Researcher: A tyrosine on one of the target's helices lies against several binder side chains at once. The target is a heme-binding protein from Entomomonas moraniae, and the binder is a 94-residue minibinder.

Target sequence: MTTDNTGFTRNITSITLACAQKLAQQAEIKARQINVPVTVAVMDASCNLVLHQRMEDALQTSIHVALNKAYSAVSFKVPTYQLAELVQPGAELYGIQHNDPRLVVFGGGFPIWLDGKLVGGLGVAGGTVAQDMQVARFALKQVLSIEI

Starting binder: HDYSPEEEEEMRAGDERFLKVFGKKASPKVRRRFRRLYERAERAAAAGDDRAFFLFFNLLSSYVVLHFVEDGGMSLEDASDFLLYLRRRILRRA

Backbone model:
């Protein structure tokens, strides 16, 4: 008799270092094009850091903010700019950042979905939210053909 | 450092022009929440509270993207220019 333990474990599909390196490369290309030095972070599906890349002159605060954007995107499974509405007074997630100091509730973090699976998250920090999002969206489109 | 009357008029005219164009497309709820976030960023800047300013201005920025870029047809590039203008305006008045 074979015991297969189905239902006690599951497989998790996570982003590779190779993919993260390509994302960071394309993010850097876009960041240089718009003249905004950024920090880029890629986390896997379990919120483990895969890659952290800081361009010269990227703001000191962008180091941790990029990490936290990637973390938040994986944790909430939505682009972090969408959290801004949900954290307003009277909204469902008002005050959530007090429960987890790693949460970023503003734009620049994107979940990475491949074939319906959350494989990781991308965070970009260093410019305005709109610039960070330009950089992140460019990288996702160029490497993974993701339109988010 | 006080602003000249001409500088204050330019800032007010810029704000009025933006609100005239994009405020007509936004619901009263969206406009009220935009104003609230803007005011919280202003108060944080005036208090010298850099962490609060960072939070509220980035929340304001995300709100602009959500409601004026994603829902409103503004490009991210135009949103970035507008947000840089707002940041300068808030910090110059603080």
């Amino acid at each position: 008799m074979t015991t297969d333990n189905t239902g006690f474990t599951r497989n998790i599909t996570s982003i590779t270092l190779a993919c993260a390196q390509k994302l960071a490369q394309q993010a850097e290309i876009k960041a240089r094009q718009i003249n905004v030095p950024v920090t880029v972070a890629v986390m896997d599906a379990s919120c483990n850091l895969v890659l952290h890349q800081r361009m010269e002159d990227a703001l000191q605060t962008s180091i941790h903010v990029a990490l936290n954007k990637a973390y938040s995107a994986v944790s909430f499974k939505v682009p972090t700019y969408q959290l801004a509405e949900l954290v307003q007074p009277g909204a469902e997630l008002y005050g959530i950042q007090h429960n987890d100091p790693r949460l970023v509730v503003f734009g620049g973090g994107f979940p990475i979905w491949l074939d319906g699976k959350l494989v990781g998250g991308l965070g970009v920090a260093g410019g305005t939210v709109a610039q960070d999002m330009q950089v992140a969206r460019f990288a996702l489109k160029q490497v993974l053909s993701i339109e988010i | 450092h006080d602003y000249s009357p001409e500088e204050e008029e330019e800032m007010r005219a810029g704000d009025e022009r933006f609100l005239k164009v994009f405020g007509k497309k936004a619901s009263p709820k969206v406009r009220r929440r935009f104003r609230r976030l803007y005011e919280r960023a202003e108060r944080a800047a005036a208090a010298g509270d850099d962490r609060a300013f960072f939070l509220f201005f980035n929340l304001l920025s995300s709100y602009v993207v959500l409601h004026f870029v994603e829902d409103g047809g503004m490009s991210l590039e135009d949103a970035s220019d507008f947000l840089l203008y707002l940041r300068r305006r808030i910090l110059r008045r603080a």

What surrounds that tyrosine?

Modeller: The target's Y81 is flanked by E85 and by a helix bearing V129, A130, M133 and R137, with F106 in a nearby loop. The binder meets them mainly with its third and fourth helices. All structures and effects here are computed, with no binding measured. Each mutant builds on the best design so far and is compared with it.

Researcher: The binder's S61, in helix 3, rests against the target's V129. How does S61G look for binding?

Modeller: Promising: predicted binding improves, and G61 is carried forward. Glycine only grazes V129. Binder L83 now meets target T128, while binder S80 loses its hydrogen bond to target Q131. Removing the side chain may let the surfaces settle together differently.

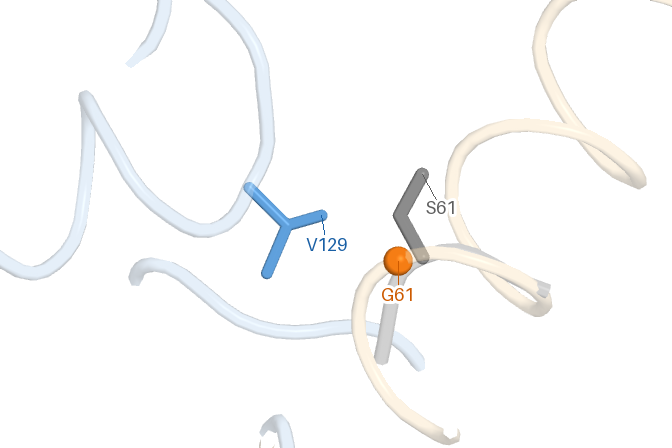
S61G beside target V129, with the old side chain gray, the new residue orange and the target blue. Dashes in these pictures mark polar contacts in a single prediction; a bond that most other predictions lack is treated as absent in the text.

Researcher: Binder L55 touches target F106, and L76, in helix 4, covers target A130, M133, Q134 and R137. True or false: L55F with L76K changes binding very little.

Modeller: False; predicted binding deteriorates. F55 contacts target V105 instead, and K76 gives up leucine's contacts while placing a positive charge near R137. Repulsion and lost packing are plausible causes, though either substitution could contribute.

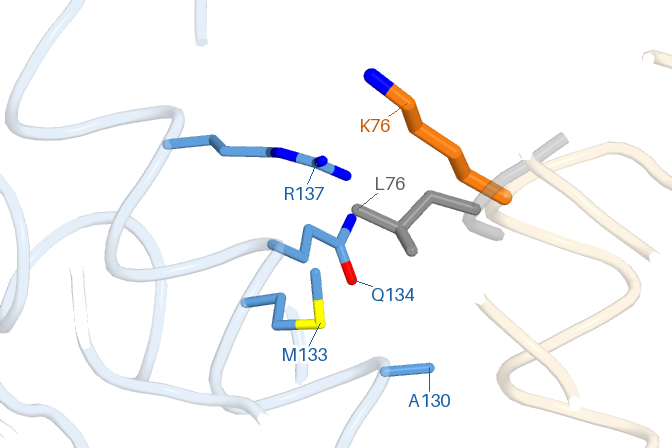
L76K with target A130, M133, Q134 and R137.

Researcher: Binder L66 lies against target Y81 and E85, while R87 brushes target G127 and T128. Does L66A with R87Y disrupt association?

Modeller: Yes, the prediction is weaker association. A66 retains only Y81, and Y87 finds no lasting contact. Alanine may be too short for this space, but its effect cannot be separated from the tyrosine's.

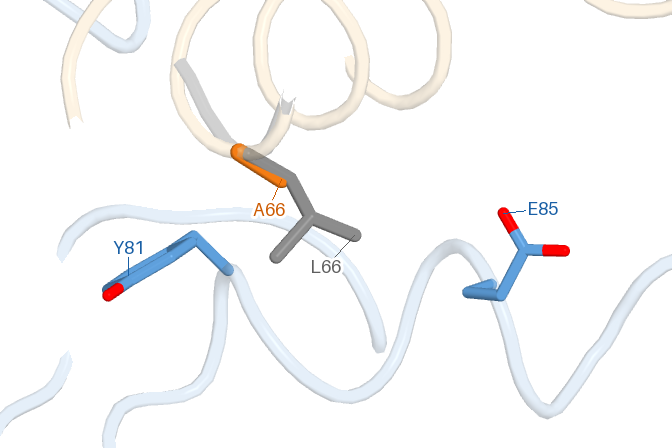
L66A with target Y81 and E85.

Researcher: Binder N58 sits against target F106 and V129. Explain briefly how N58L changes binding.

Modeller: It erodes predicted binding severely, leaving no reliable placement of the binder. Hydrophobic neighbours might seem to invite leucine, but the position may need a polar amide or fit leucine's shape poorly.

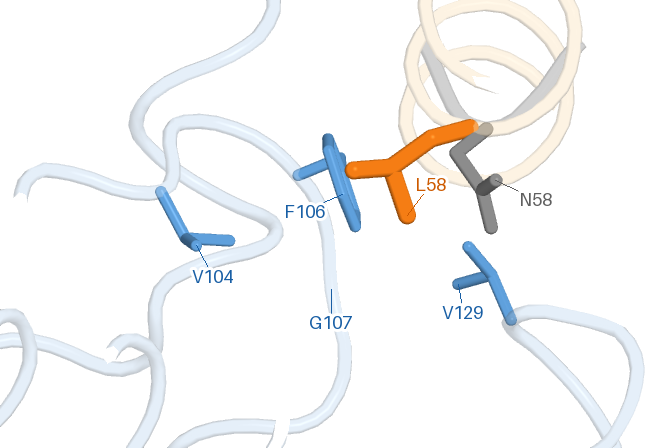
N58L laid onto the earlier design's pose, with target V104, F106, G107 and V129.

Researcher: How does L55I look, at the binder leucine touching target F106?

Modeller: Unremarkable, with predicted binding about unchanged, so L55 stays. Isoleucine makes no persistent target contact, while binder S80 regains its hydrogen bond to target Q131. The leucine's contact with F106 seems dispensable.

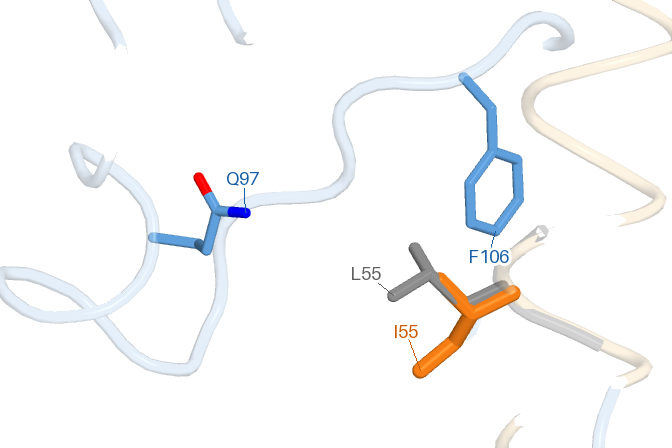
L55I with target Q97 and F106.

Researcher: L66I changes the binder residue against target Y81 and E85, and L76Y the one over A130, M133, Q134 and R137. True or false: together they change binding very little.

Modeller: True, as modelled, and neither is kept. I66 holds Y81 alone, and Y76 keeps all four partners, suggesting that a ring can supply the packing leucine does. Elsewhere, binder S80 gains hydrogen bonds while binder E70 loses its salt bridge to target R137.

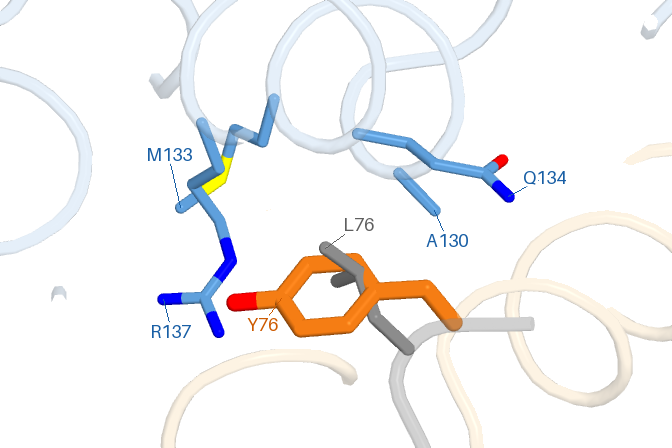
L76Y with target A130, M133, Q134 and R137.

Researcher: Binder F54 contacts the target's V65 and F106. Does F54L disrupt association when paired with L66I, at the leucine against target Y81 and E85?

Modeller: No, predicted association is essentially unaffected, and the best design so far stands. L54 merely skims target T61, I66 again holds Y81, and binder R36 meets target P89. The ring at 54 appears inessential.

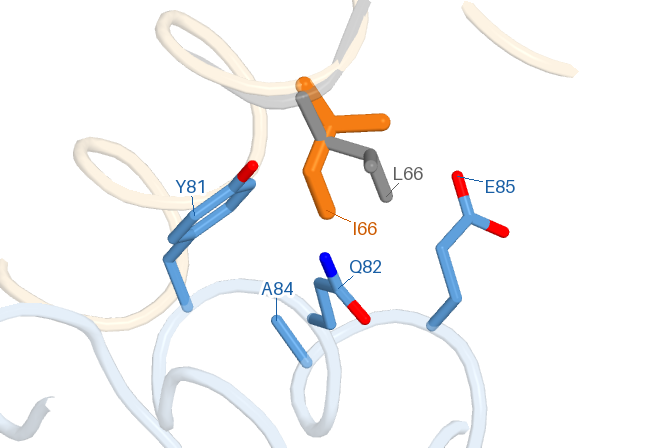
L66I with target Y81, Q82, A84 and E85.

Researcher: What does N58Q do to the binder's asparagine site against target F106 and V129?

Modeller: It leaves predicted binding about as is, so N58 stays. Glutamine keeps both contacts. Since a longer amide is tolerated and leucine is not, polarity probably matters more here than exact length.

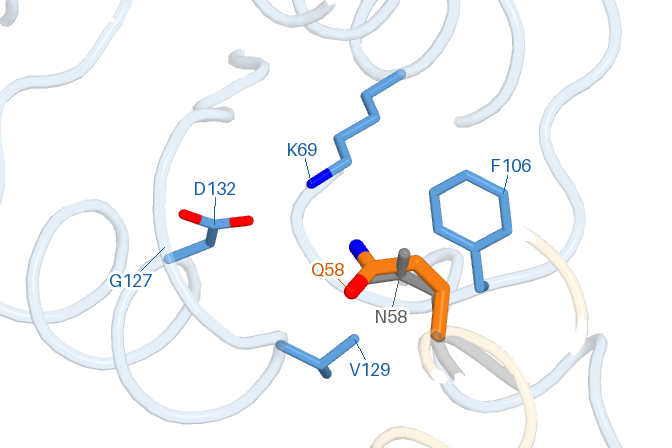
N58Q with target K69, F106, G127, V129 and D132.

Researcher: Binder E70 touches target Y81 and forms a salt bridge with R137, and binder L83 touches target T128. How does E70Y with L83Y look?

Modeller: Very poor; predicted binding falls sharply. Yet Y70 reaches target Y81, M133 and I148 and hydrogen-bonds to R137, while Y83 hydrogen-bonds to T128 and the backbone of V129 and A130. The salt bridge is gone, but these richer contacts do not explain so large a decline.

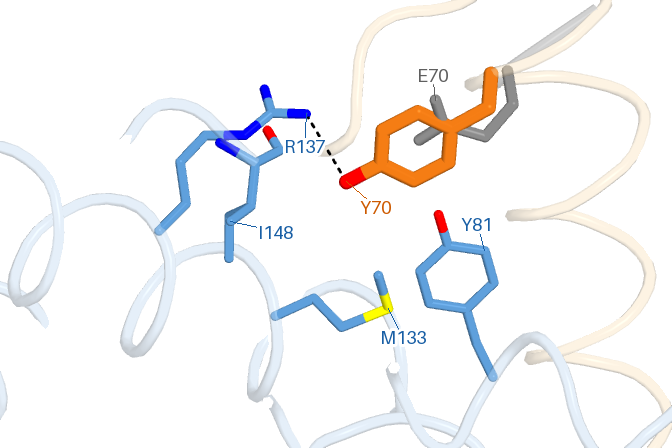
E70Y with target Y81, M133, R137 and I148.

Researcher: E70K replaces that same partner of target Y81 and R137. S80A replaces a binder serine lightly touching target T128, A130, Q131 and Q134. True or false: the pair changes binding very little.

Modeller: False; predicted binding improves, and both are carried forward. K70 keeps Y81 and hydrogen-bonds to the backbone of target I148, and binder E77 takes over the salt bridge with R137. A80 nestles against target A130. A small nonpolar contact may suit that spot, though the credit cannot be divided.

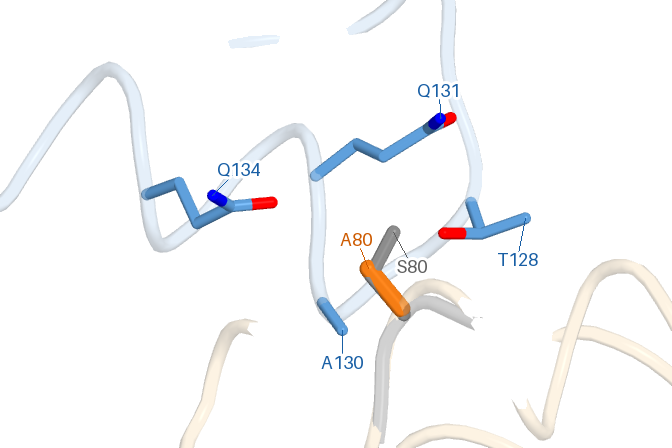
S80A with target T128, A130, Q131 and Q134.

Researcher: With binder A80 against target A130, does A80F disrupt association?

Modeller: Yes, drastically in the prediction, which yields no trustworthy bound arrangement. A space suited to serine or alanine probably cannot hold a phenyl ring.

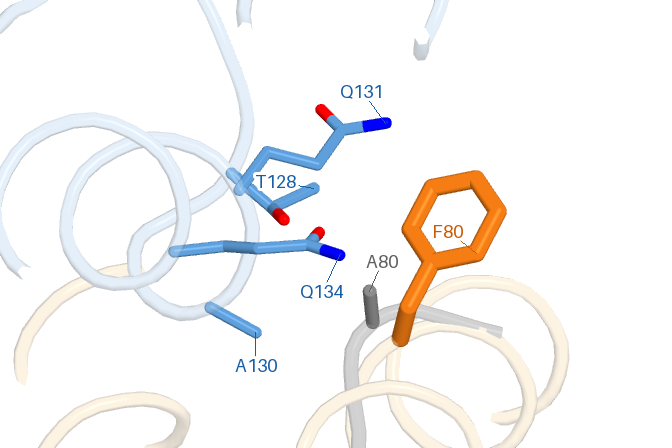
A80F with target T128, A130, Q131 and Q134.

Researcher: Binder Y63 contacts target A84, E85 and Q88, hydrogen-bonding to E85, and binder L84 contacts target T128. Briefly, how does Y63H with L84T change binding?

Modeller: It boosts predicted binding, and both join the best design so far. H63 only brushes E85, and T84 skims T128 and Q131. Binder V65 gains target A130 and binder L66 gains E85, but binder E77 loses its salt bridge and K70 sits near the like-charged target R137. Smaller side chains may let the core seat better, though the contacts give no clear explanation.

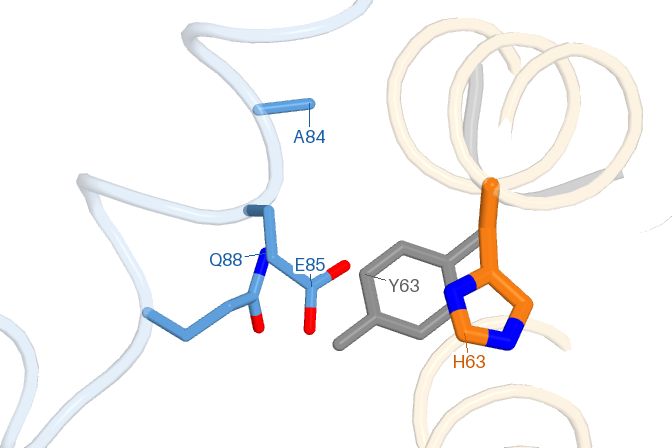
Y63H with target A84, E85 and Q88.

Researcher: Binder L66 lies against target Y81 and E85, and binder A79 just reaches target A130. How does L66F with A79V look?

Modeller: Poor; predicted binding deteriorates. F66 adds target Q82 and V79 presses on A130, but binder K70 loses Y81. Added bulk at either position may shift the helices.

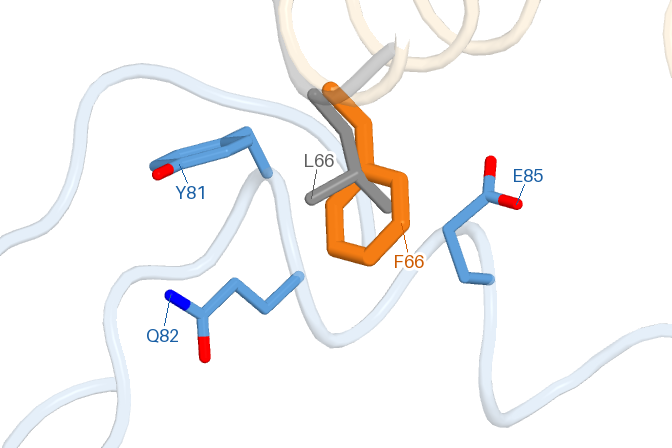
L66F with target Y81, Q82 and E85.

Researcher: Binder L76 covers target A130, M133, Q134 and R137, and E77 grazes target Q134. True or false: L76Q with E77S changes binding very little.

Modeller: False; predicted binding deteriorates greatly, with no dependable docking position. Losing hydrophobic cover over A130 and M133 is a likely cause, consistent with the lysine mutant, although E77S may contribute.

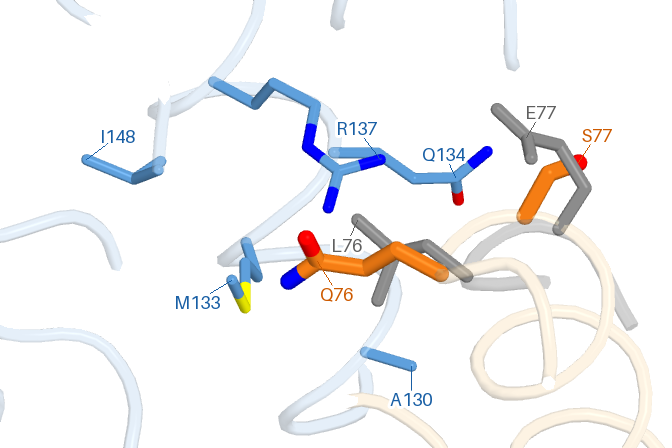
L76Q and E77S laid onto the earlier design's pose, with target A130, M133, Q134, R137 and I148.

Researcher: Binder K70 touches target Y81 and lies near the positive R137. Does K70W disrupt association?

Modeller: Yes, predicted association weakens. Tryptophan removes the like-charge pairing, hydrogen-bonds to Y81 and contacts target M133 and I148, so the contacts do not account for it. Together with the tyrosine mutant, this suggests that position 70 prefers a flexible polar chain to a large ring.

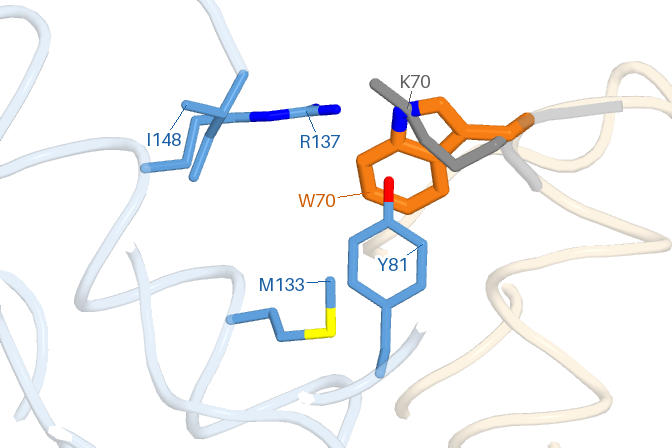
K70W with target Y81, M133, R137 and I148.

Researcher: The binder's V65 touches target Y81 and A130, and its L76 covers target A130, M133, Q134 and R137. Explain briefly how V65F with L76D changes binding.

Modeller: It erodes predicted binding heavily, and the binder cannot be placed with confidence. Phenylalanine may crowd Y81, and aspartate puts a charge on a largely nonpolar patch, even with R137 nearby. Either could suffice.

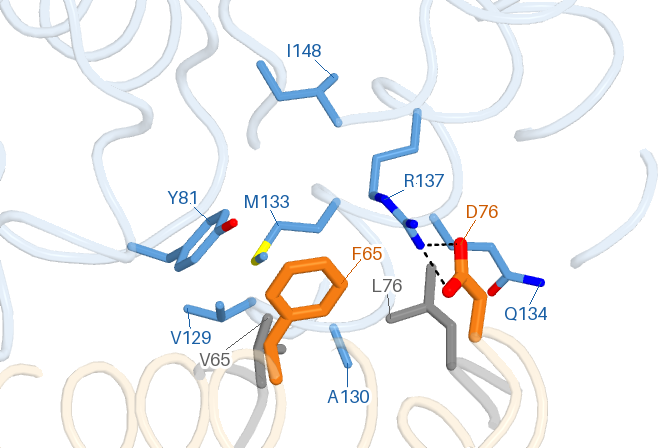
V65F and L76D laid onto the earlier design's pose, with target Y81, V129, A130, M133, Q134, R137 and I148.

Researcher: Binder N58 contacts target F106 and V129, while V69 has no regular target partner. How does N58Q with V69E look?

Modeller: Very poor; predicted binding drops steeply. Q58 keeps both contacts and E69 forms a salt bridge with target R137, but binder K70 loses Y81. N58Q alone is neutral in an earlier design, so V69E is the likelier cause, perhaps by disturbing nearby packing.

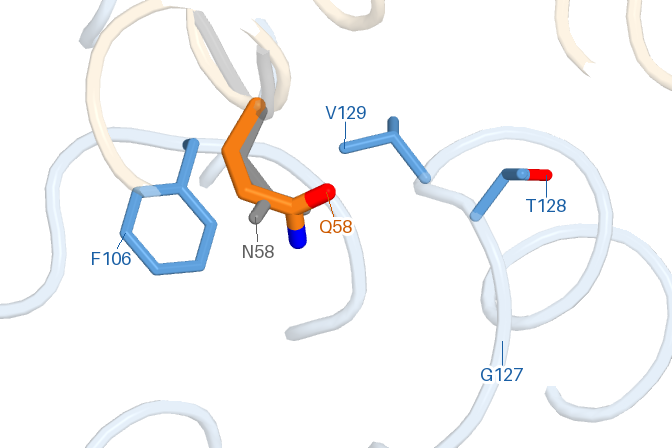
N58Q with target F106, G127, T128 and V129.

Researcher: Which design comes out best overall?

Modeller: The one carrying S61G, Y63H, E70K, S80A and L84T. It is predicted to bind far better than the starting binder, with a confidently modelled interface.

Final binder: HDYSPEEEEEMRAGDERFLKVFGKKASPKVRRRFRRLYERAERAAAAGDDRAFFLFFNLLGSHVVLHFVKDGGMSLEDAADFLTYLRRRILRRA

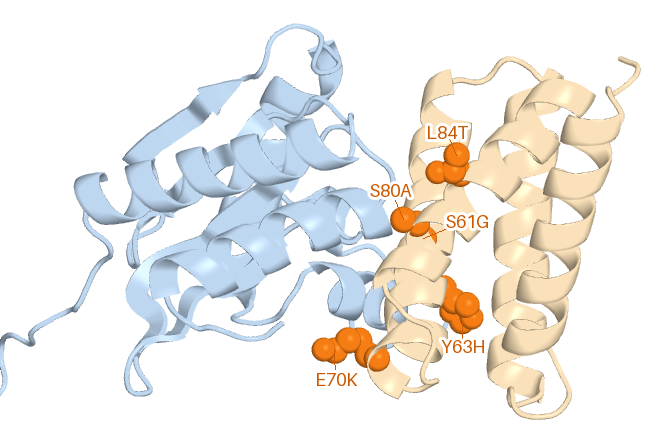
The final complex, with the target pale blue, the binder pale orange and side chains that differ from the start as orange spheres.

Researcher: What does this target want from a binder?

Modeller: The predictions favor a close fit of modestly sized side chains. On binder helix 3, that means an amide at 58 against target F106 and V129, glycine at 61, and medium aliphatic residues at 65 and 66 around target Y81, with lysine at 70 alongside. Binder L59 against target A84 and V105, S62 bonded to the backbone of target G107, and H67 bonded to target E85 also line the interface, though no mutant tests them.

On helix 4, the predictions favor a hydrophobic side chain at 76 over target A130 and M133, and a small one at 80. Binder positions 54 and 55 look more forgiving, and the smaller H63 and T84 are favored as a pair.

The clearest things to avoid are leucine at 58, phenylalanine at 80 and tryptophan at 70. Paired substitutions also argue against glutamate at 69 and lysine, glutamine or aspartate at 76. Extra contacts or a new salt bridge do not by themselves mean better predicted binding.